# Nanobody mutations at the interface with a DUF4242 protein

The target was a DUF4242 domain-containing protein from a Chloroflexota bacterium.

Target sequence: MARFMCESYPIGIERNQLAATVDNAREIAAEMRAAGVLVNLLSSTFVPADDALFCVVEAPSDAEVISLGKRSGLQFAHVVEAFDVSTEAQTSRRE

Starting nanobody, numbered sequentially along the chain: QVQLQESGGGLVQAGGSLRLSCAASGNISSIYIFGWYRQAPGKERELVAGILNSATTYYADSVKGRFTISRDNAKNTVYLQMNSLKPEDTAVYYCAVTENVLRLFRGEPDYWGQGTQVTVSS

Modelled complex:
């Protein structure tokens, strides 16, 4: 499983519309998992200053991530592999 | 390559109900999402309800609690149940479809229906 940073630019979209967009993507990911496709929408963060929505998606490859974007109608503008950066202290407290 | 045909519009008294239907034909994708828009004379077209491909729904504040969008995927048909109608709901109602959620919310769907008139008299 790898993590991907997925970018969308929802310029002119109201917060409740964006919430509906993310809810839809989360439900589609759940439908994909029920069908045996390993894809998890881990987080979604909107940055108003940049008009940018950032989603972190976990999947075996970018193919599943691109499929989630297409099936959910979000159509990510950019999909790149990403890694969490942790400190030595955080790693030592791993549970 | 997608055609949308609305039906169910008409004249109704305030407080009444109407049910709009939108039959989709042509090259219909399972990832299509639908919206109902309306345009009153002299006003901009606005999205009043959307149904996304997970069945997640969206409603404009002005119709929330009074309108219900639903879909029947087997028939490629989308419905708008409009209850407690007000004279302010008078408009031409358009069905529209897209594969892009952001295009739906921006009012830039891929295909439009011809529209159906809804007139609410006081």
């Amino acid at each position: 499983m790898a993590r991907f940073m997925c970018e969308s630019y929802p310029i002119g979209i109201e917060r409740n519309q964006l919430a509906a967009t993310v809810d839809n993507a989360r439900e589609i990911a759940a439908e994909m998992r029920a069908a045996g496709v390993l894809v998890n929408l881990l987080s979604s963060t909107f940055v108003p200053a940049d008009d940018a929505l950032f989603c972190v998606v976990e999947a075996p490859s970018d193919a599943e991530v691109i499929s989630l974007g297409k099936r959910s109608g979000l159509q990510f503008a950019h999909v790149v592999e990403a890694f969490d950066v942790s400190t030595e202290a955080q790693t030592s407290r791993r549970e | 390559q997608v055609q949308l045909q609305e039906s169910g519009g008409g004249l109704v008294q305030a407080g009444g109900s109407l049910r709009l239907s939108c039959a989709a034909s042509g090259n219909i994708s399972s990832i299509y999402i639908f919206g109902w828009y309306r345009q009153a004379p002299g006003k901009e077209r606005e999205l009043v309800a959307g149904i996304l491909n997970s069945a997640t729904t969206y409603y404009a504040d002005s119709v929330k609690g009074r309108f219900t969008i639903s879909r029947d995927n087997a028939k490629n048909t989308v419905y708008l149940q409009m209850n407690s109608l007000k004279p302010e709901d008078t408009a031409v109602y358009y069905c529209a479809v897209t594969e892009n959620v952001l295009r739906l919310f921006r009012g830039e769907p891929d295909y439009w229906g011809q529209g159906t008139q809804v007139t609410v008299s006081s």

All structures and outcomes here were computed, not measured in an assay.

## The binder loops and the helix around target N24

The first mutant was I31R+T56V. In the binder, I31 of CDR1 lay against target K70, and T56 of CDR2 against target A20 and N24. The predicted stability of the complex was essentially unchanged, so the starting sequence remained the working design. R31 only grazed target K70 and R71, while V56 kept the threonine's partners and added D23. Valine and threonine have nearly the same shape, which may explain the tolerance.

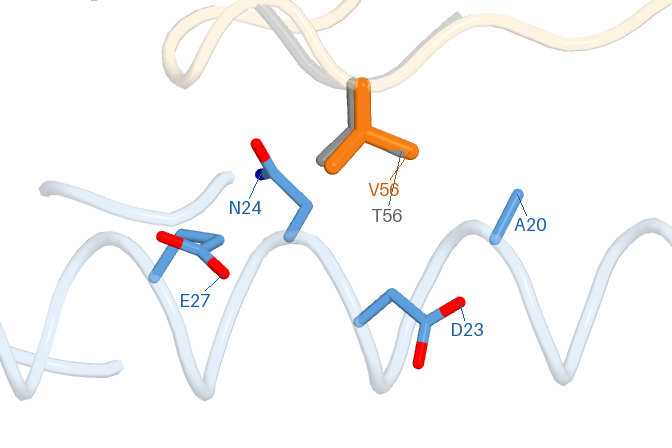
T56V beside target A20, D23, N24 and E27, with the old side chain gray, the new one orange and target residues blue. Here and below, any dashes link polar atoms that lie close in one sampled model; the text counts only contacts that most of the models share.

I31N+S54R changed position 31 again, along with CDR2's S54, which hydrogen-bonded to target N24 through both backbone and side chain and rested on N24, E27 and I28. The pair was predicted to destabilize the complex and was dropped. N31 hardly reached target K70 and R71. R54 formed a salt bridge with target E31 but lost the serine's contacts, and an exposed ion pair may have been poor compensation for that close fit.

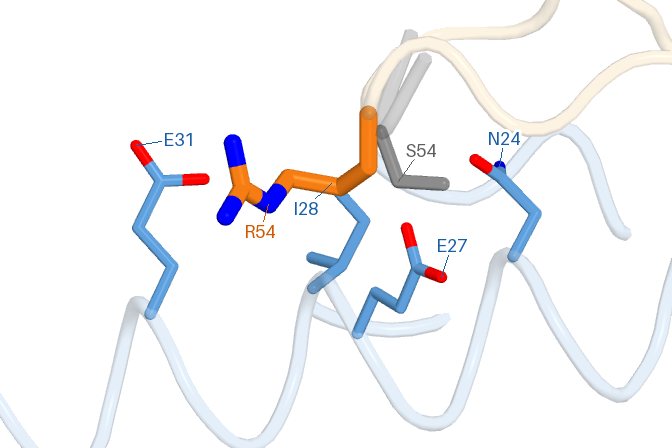
S54R with target N24, E27, I28 and E31.

Y58R+F105I replaced two aromatic residues that leaned on target Q17, Y58 in CDR2 and F105 in CDR3. The tyrosine also hydrogen-bonded to it. Strong destabilization was predicted, and the working design stayed as it was. The mutant could not be placed reliably on the target, perhaps because neither replacement offered a flat ring to lie against the glutamine.

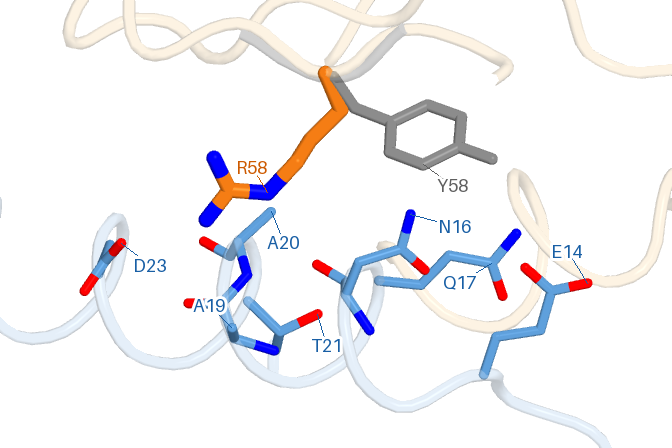
Y58R laid onto the earlier pose, near target N16, Q17, A19 and A20.

## CDR1 and the neighbouring loops

Next came I31P+A55G, altering the isoleucine on target K70 and a CDR2 alanine with no lasting target contact. This mutant was predicted to stabilize the complex and became the working design. P31 merely brushed target R71 and G55 had no steady partner, so contacts did not explain the gain. Proline restricts a backbone and glycine frees it, so either could have acted through loop shape.

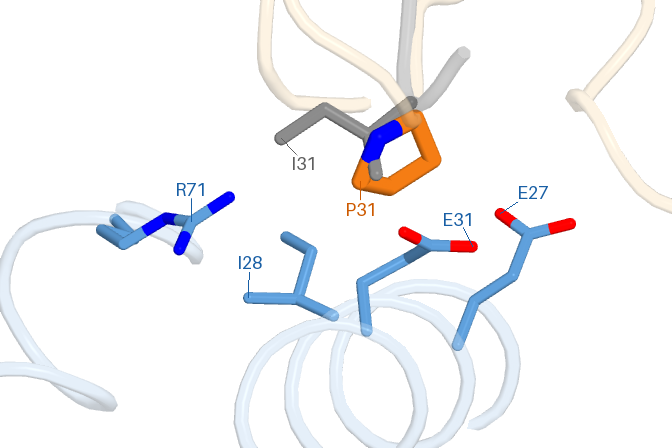
I31P near target E27, I28, E31 and R71, with the old binder laid onto the new pose.

S30N+V101L combined a CDR1 serine that had no regular partner with a CDR3 valine packed against target T21. The mutations were predicted to destabilize the complex severely and were discarded. No dependable binding pose emerged. The longer leucine may have crowded the helix surface, although an effect of N30 could not be excluded.

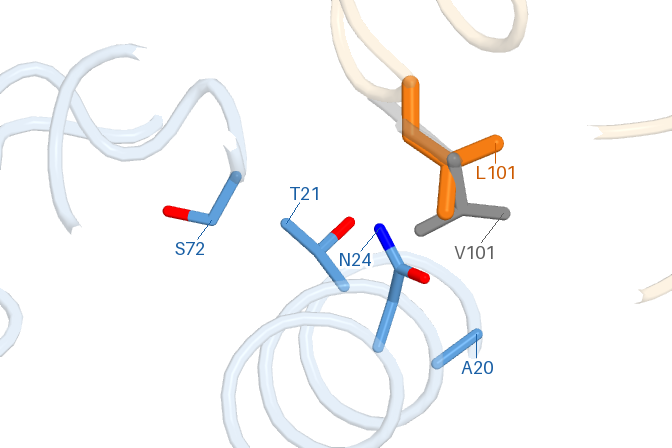
V101L with target A20, T21, N24 and S72.

In I33T+S54G, the CDR1 isoleucine had made no steady target contact, and the serine now rested on target E27. Stabilization was predicted, and both mutations joined the working design. T33 also lacked a steady partner, but the backbones of G54 and G55 hydrogen-bonded to target N24, and binder T56 bonded to that residue's backbone. Losing the side chain at 54 plausibly let CDR2 settle against the helix, though T33 may have contributed.

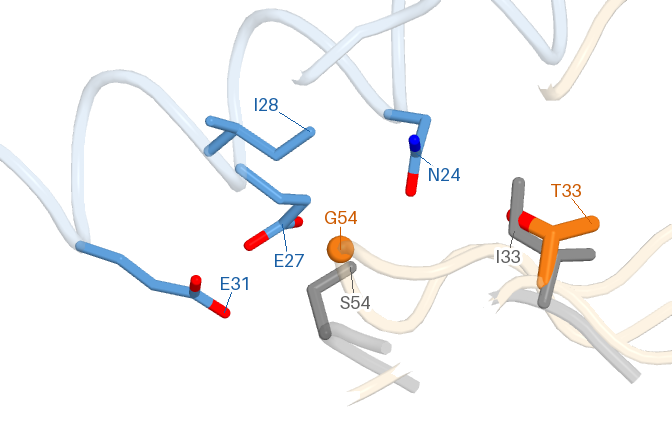
S54G and I33T with target N24, E27, I28 and E31, the old binder laid onto the new pose.

## Around CDR2 positions 52 and 53

L52I+N53S changed adjacent binder residues. L52 lay on target A20 and N24, while N53 hydrogen-bonded to target N24 and the backbone of R71. The prediction was a large destabilization, and neither mutation was kept. Both new residues retained the old partners, and new contacts appeared, including a hydrogen bond from binder T56 to target E27. However, G55 lost its bond to target N24, and CDR3's L102 left target I13 and T21. Small changes in CDR2 seemed to have disturbed the seating of CDR3 too.

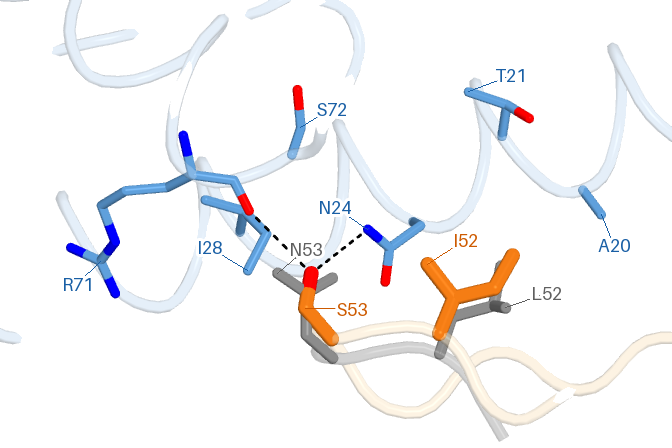
N53S and L52I among target A20, T21, N24, I28, R71 and S72.

S29F+N53S paired the same mutation of the bridging asparagine with one at a CDR1 serine that had no stable target contact. It was predicted to destabilize the complex and was set aside. F29 found no partner, and S53 kept the asparagine's bonds. Again binder N100 and V101 gained packing on target Q75 and G73, while G55 lost target N24 and L102 lost T21. The repeated pattern pointed toward the shorter S53, which may have needed the loops to shift to reach its partners.

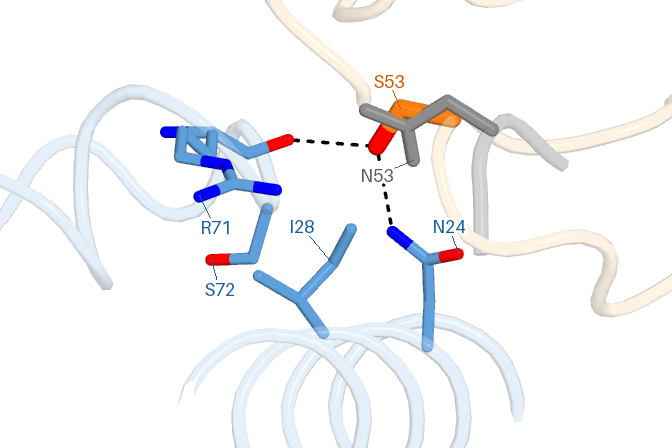
N53S with target N24, I28, R71 and S72.

N53G+Y58F removed the side chain linking target N24 and R71, and took the hydroxyl off the tyrosine packed on target Q17. With the complex predicted to be much less stable, the working design was retained. F58 still lay on Q17, but G53 only skimmed target N24 and I28. Binder L52, G55 and L102 also lost contacts with target A20, N24 and T21, respectively. Loss of the asparagine's hydrogen bonds was a likely cause, though the missing hydroxyl could also have mattered.

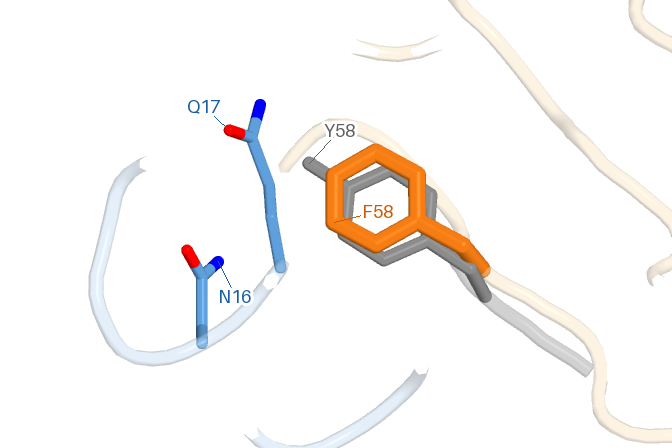
Y58F beside target N16 and Q17.

S29F+L52I revisited the serine without a target partner and the leucine on target A20 and N24, this time leaving N53 intact. The combination was predicted to stabilize the complex and was adopted as the working design. The nanobody shifted on the target. I52 now packed on target D23, N24 and E27, and P31 on target E27, I28 and E31. Binder N53 and G54 exchanged their earlier hydrogen bonds for backbone bonds to target E27, while F29 still had no steady contact.

The gain probably came from this new seating along the helix. Each mutation had fared poorly alongside N53S, a reminder that a losing pair does not rule out both its members.

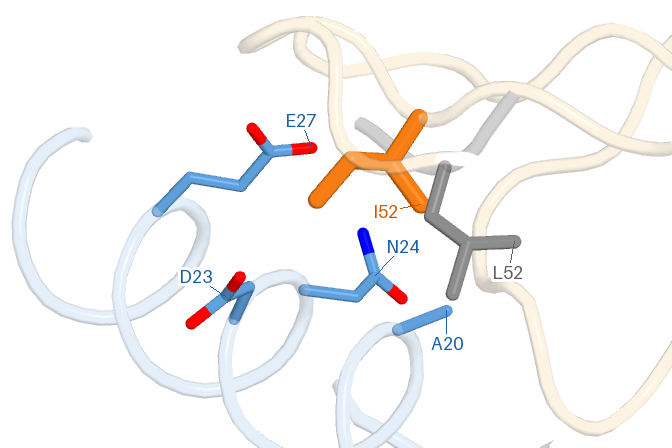
L52I with target A20, D23, N24 and E27, the old binder laid onto the new pose.

## Position 31 and the flanks of CDR2

P31N+Y58F replaced the proline on target E27, I28 and E31 and the tyrosine on target N16 and Q17. A steep fall in stability was predicted, so the mutant was rejected. N31 barely reached target K70 and R71, and F58 kept only Q17. Although binder F105 gained target I13, I52 and N53 lost E27, and N100 lost its bond to the backbone of target R71. This suggested that the proline helped hold the shifted pose, but Y58F had now featured in two large losses.

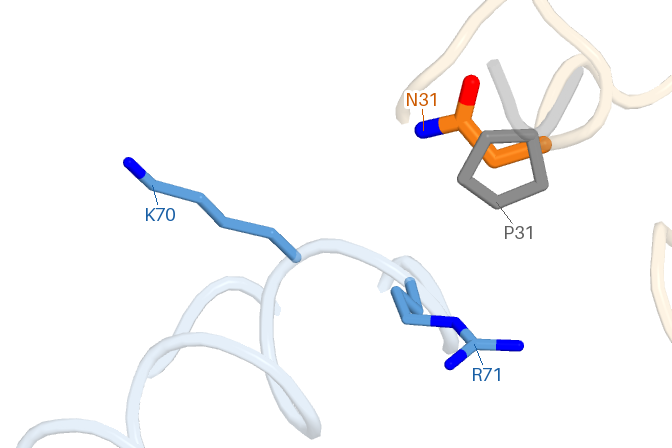
P31N near target K70 and R71, with the old binder laid onto the new pose.

P31I+T56S restored the original isoleucine in place of that proline and trimmed T56, which packed on target A19, A20 and D23 and hydrogen-bonded to D23. These mutations were predicted to destabilize the complex greatly and were not kept. The resulting pose was too uncertain to interpret. Serine retains a hydroxyl but lacks threonine's methyl group, so lost packing could have compounded the loss of proline's rigidity.

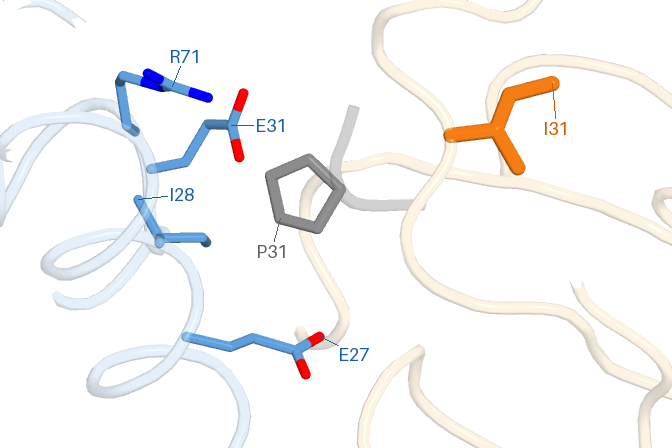
P31I laid onto the earlier pose, beside target E27, I28, E31 and R71.

I52A+Y58N shortened the binder side chains covering target D23, N24 and E27 and target N16 and Q17. Here the prediction was severe destabilization, leaving the working design unchanged. No convincing docking arrangement was found. The smaller residues probably left too little surface against the helix on both flanks of CDR2.

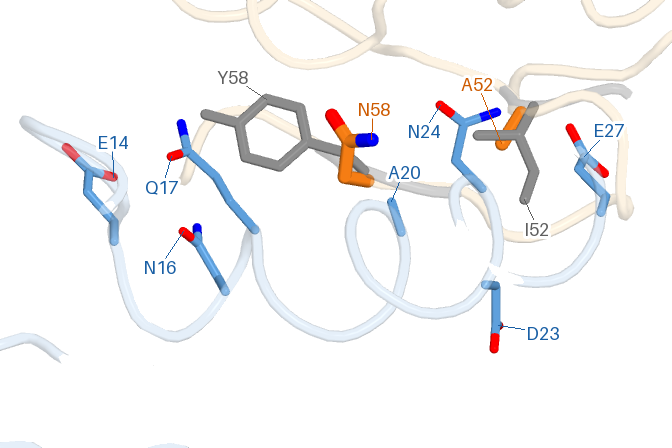
I52A and Y58N laid onto the earlier pose, near target N16, Q17, D23, N24 and E27.

## CDR3 and the other contact loops

L102Y+F105S altered two hydrophobic CDR3 residues, the leucine nestled against target T21, G73 and L74 and the phenylalanine on target Q17. The mutant was predicted to be far less stable in complex and was abandoned. Its position on the target was unresolved. Tyrosine may have been too bulky for the space between helix and loop, and serine too small to cover Q17.

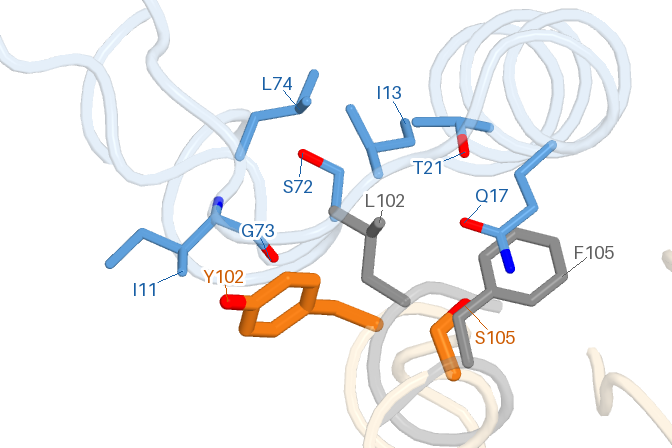
L102Y and F105S laid onto the earlier pose, with target Q17, T21, G73 and L74.

T56L+R106V changed the threonine on target A19, A20 and D23 and a CDR3 arginine that only grazed target G73. Marked destabilization was predicted, and the pair was dropped. There was no trustworthy pose to inspect. Leucine is longer than threonine and cannot hydrogen-bond to D23 through its side chain, but the arginine might also have supported the shape of CDR3.

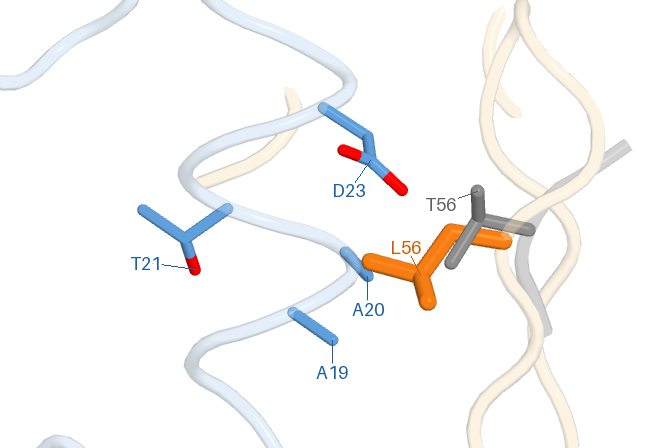
T56L laid onto the earlier pose, beside target A19, A20, T21 and D23.

P31T+I52L mutated the binder residues packed on target E27, I28 and E31 and on target D23, N24 and E27. It was predicted to destabilize the complex and was not carried forward. T31 had no steady contact, and L52 returned to target A20 and N24. As the pose shifted, binder N53 and G54 gave up target E27 and recovered their former hydrogen bonds. Since F29 was still present, it was apparently insufficient to hold the newer pose without P31, I52 or both.

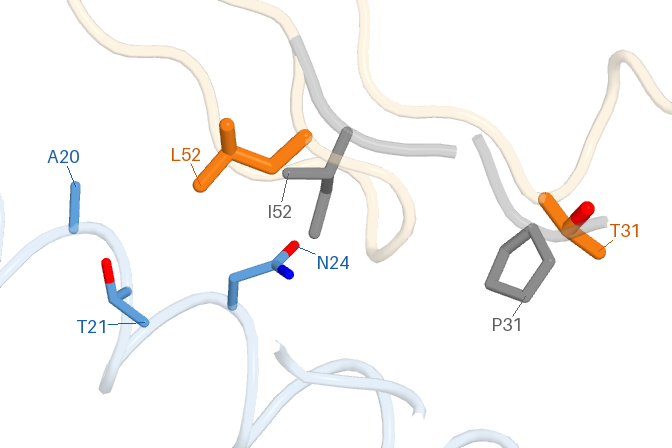
I52L and P31T with target A20, T21 and N24, the old binder laid onto the new pose.

G54D+N100R put charges at two binder positions. G54 had bonded through its backbone to target E27, while N100 bonded to the backbone of target R71 and lay on S72. The complex was predicted to be heavily destabilized, and the working design stood. The mutant had no well-defined pose. Charge repulsion was a plausible reason, since the aspartate would lie near target E27 and the arginine near target K70 and R71.

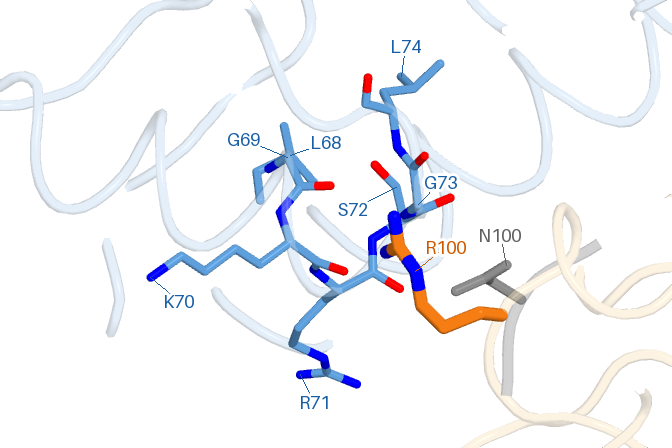
N100R laid onto the earlier pose, near target K70, R71, S72 and G73.

Y59R+F105P replaced a CDR2 tyrosine that just touched target N16 and the phenylalanine on target Q17. This mutant was predicted to destabilize the complex sharply and was discarded. Its placement was also uncertain. Proline would remove the aromatic surface and constrain CDR3. Every replacement of F105 had accompanied a large loss, although always with a second mutation.

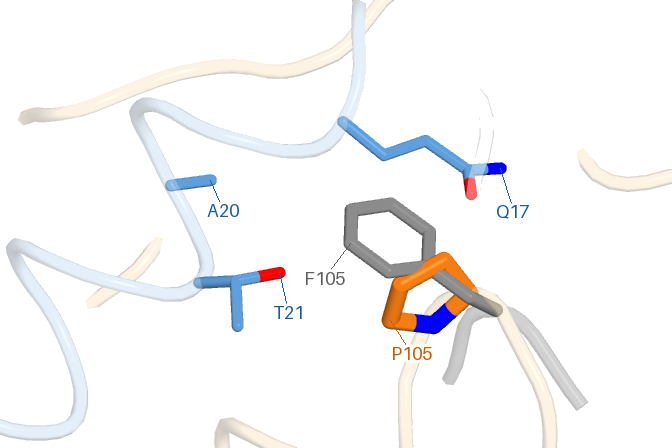
F105P laid onto the earlier pose, with target Q17, A20 and T21.

## The interface as a whole

The best design carried S29F+I31P+I33T+L52I+S54G+A55G. It was predicted to form a far more stable complex than the starting nanobody, with a confidently modelled interface.

Final sequence: QVQLQESGGGLVQAGGSLRLSCAASGNIFSPYTFGWYRQAPGKERELVAGIINGGTTYYADSVKGRFTISRDNAKNTVYLQMNSLKPEDTAVYYCAVTENVLRLFRGEPDYWGQGTQVTVSS

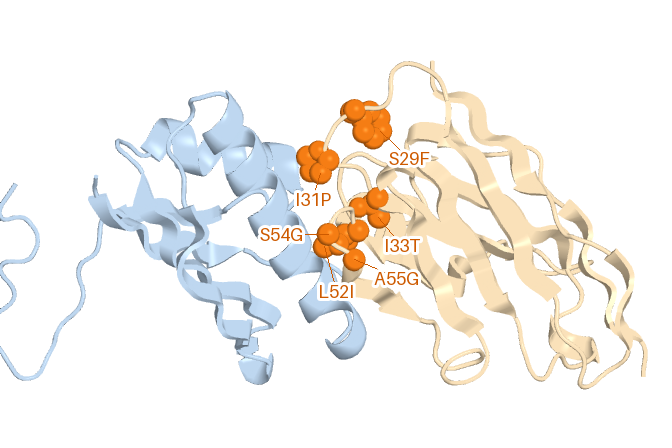
The final complex, with the target pale blue, the binder pale orange and side chains that differ from the start as orange spheres.

The predictions favored a binder lying closely along the target helix from N16 to E31, with CDR3 reaching target R71 to L74. Mutations always came in pairs, so the preferences at individual positions remained inferences.

At one end of the helix, the favored binder had a compact, rigid P31 against target E27, I28 and E31, and a branched, hydrophobic I52 across target D23, N24 and E27. N53 and G54 offered backbone hydrogen bonds to target E27, with another glycine at 55. T56 supplied a short, branched side chain that packed on target A19 and A20 and bonded to D23. At the other end, the aromatic Y58 and F105 covered target Q17. In CDR3, the neutral, polar N100 bonded to the backbone of target R71, while the medium-sized aliphatic V101 and L102 packed around target T21. F29 and T33 were carried along without steady contacts of their own.

The predictions argued against charged side chains at binder positions 54 and 100, larger ones at 56, 101 and 102, and smaller ones at 52 and 53. They also disfavored replacing Y58 or F105, or giving up P31 once it packed on the helix. Overall, they favored close packing and backbone hydrogen bonds over added charge or bulk at the interface.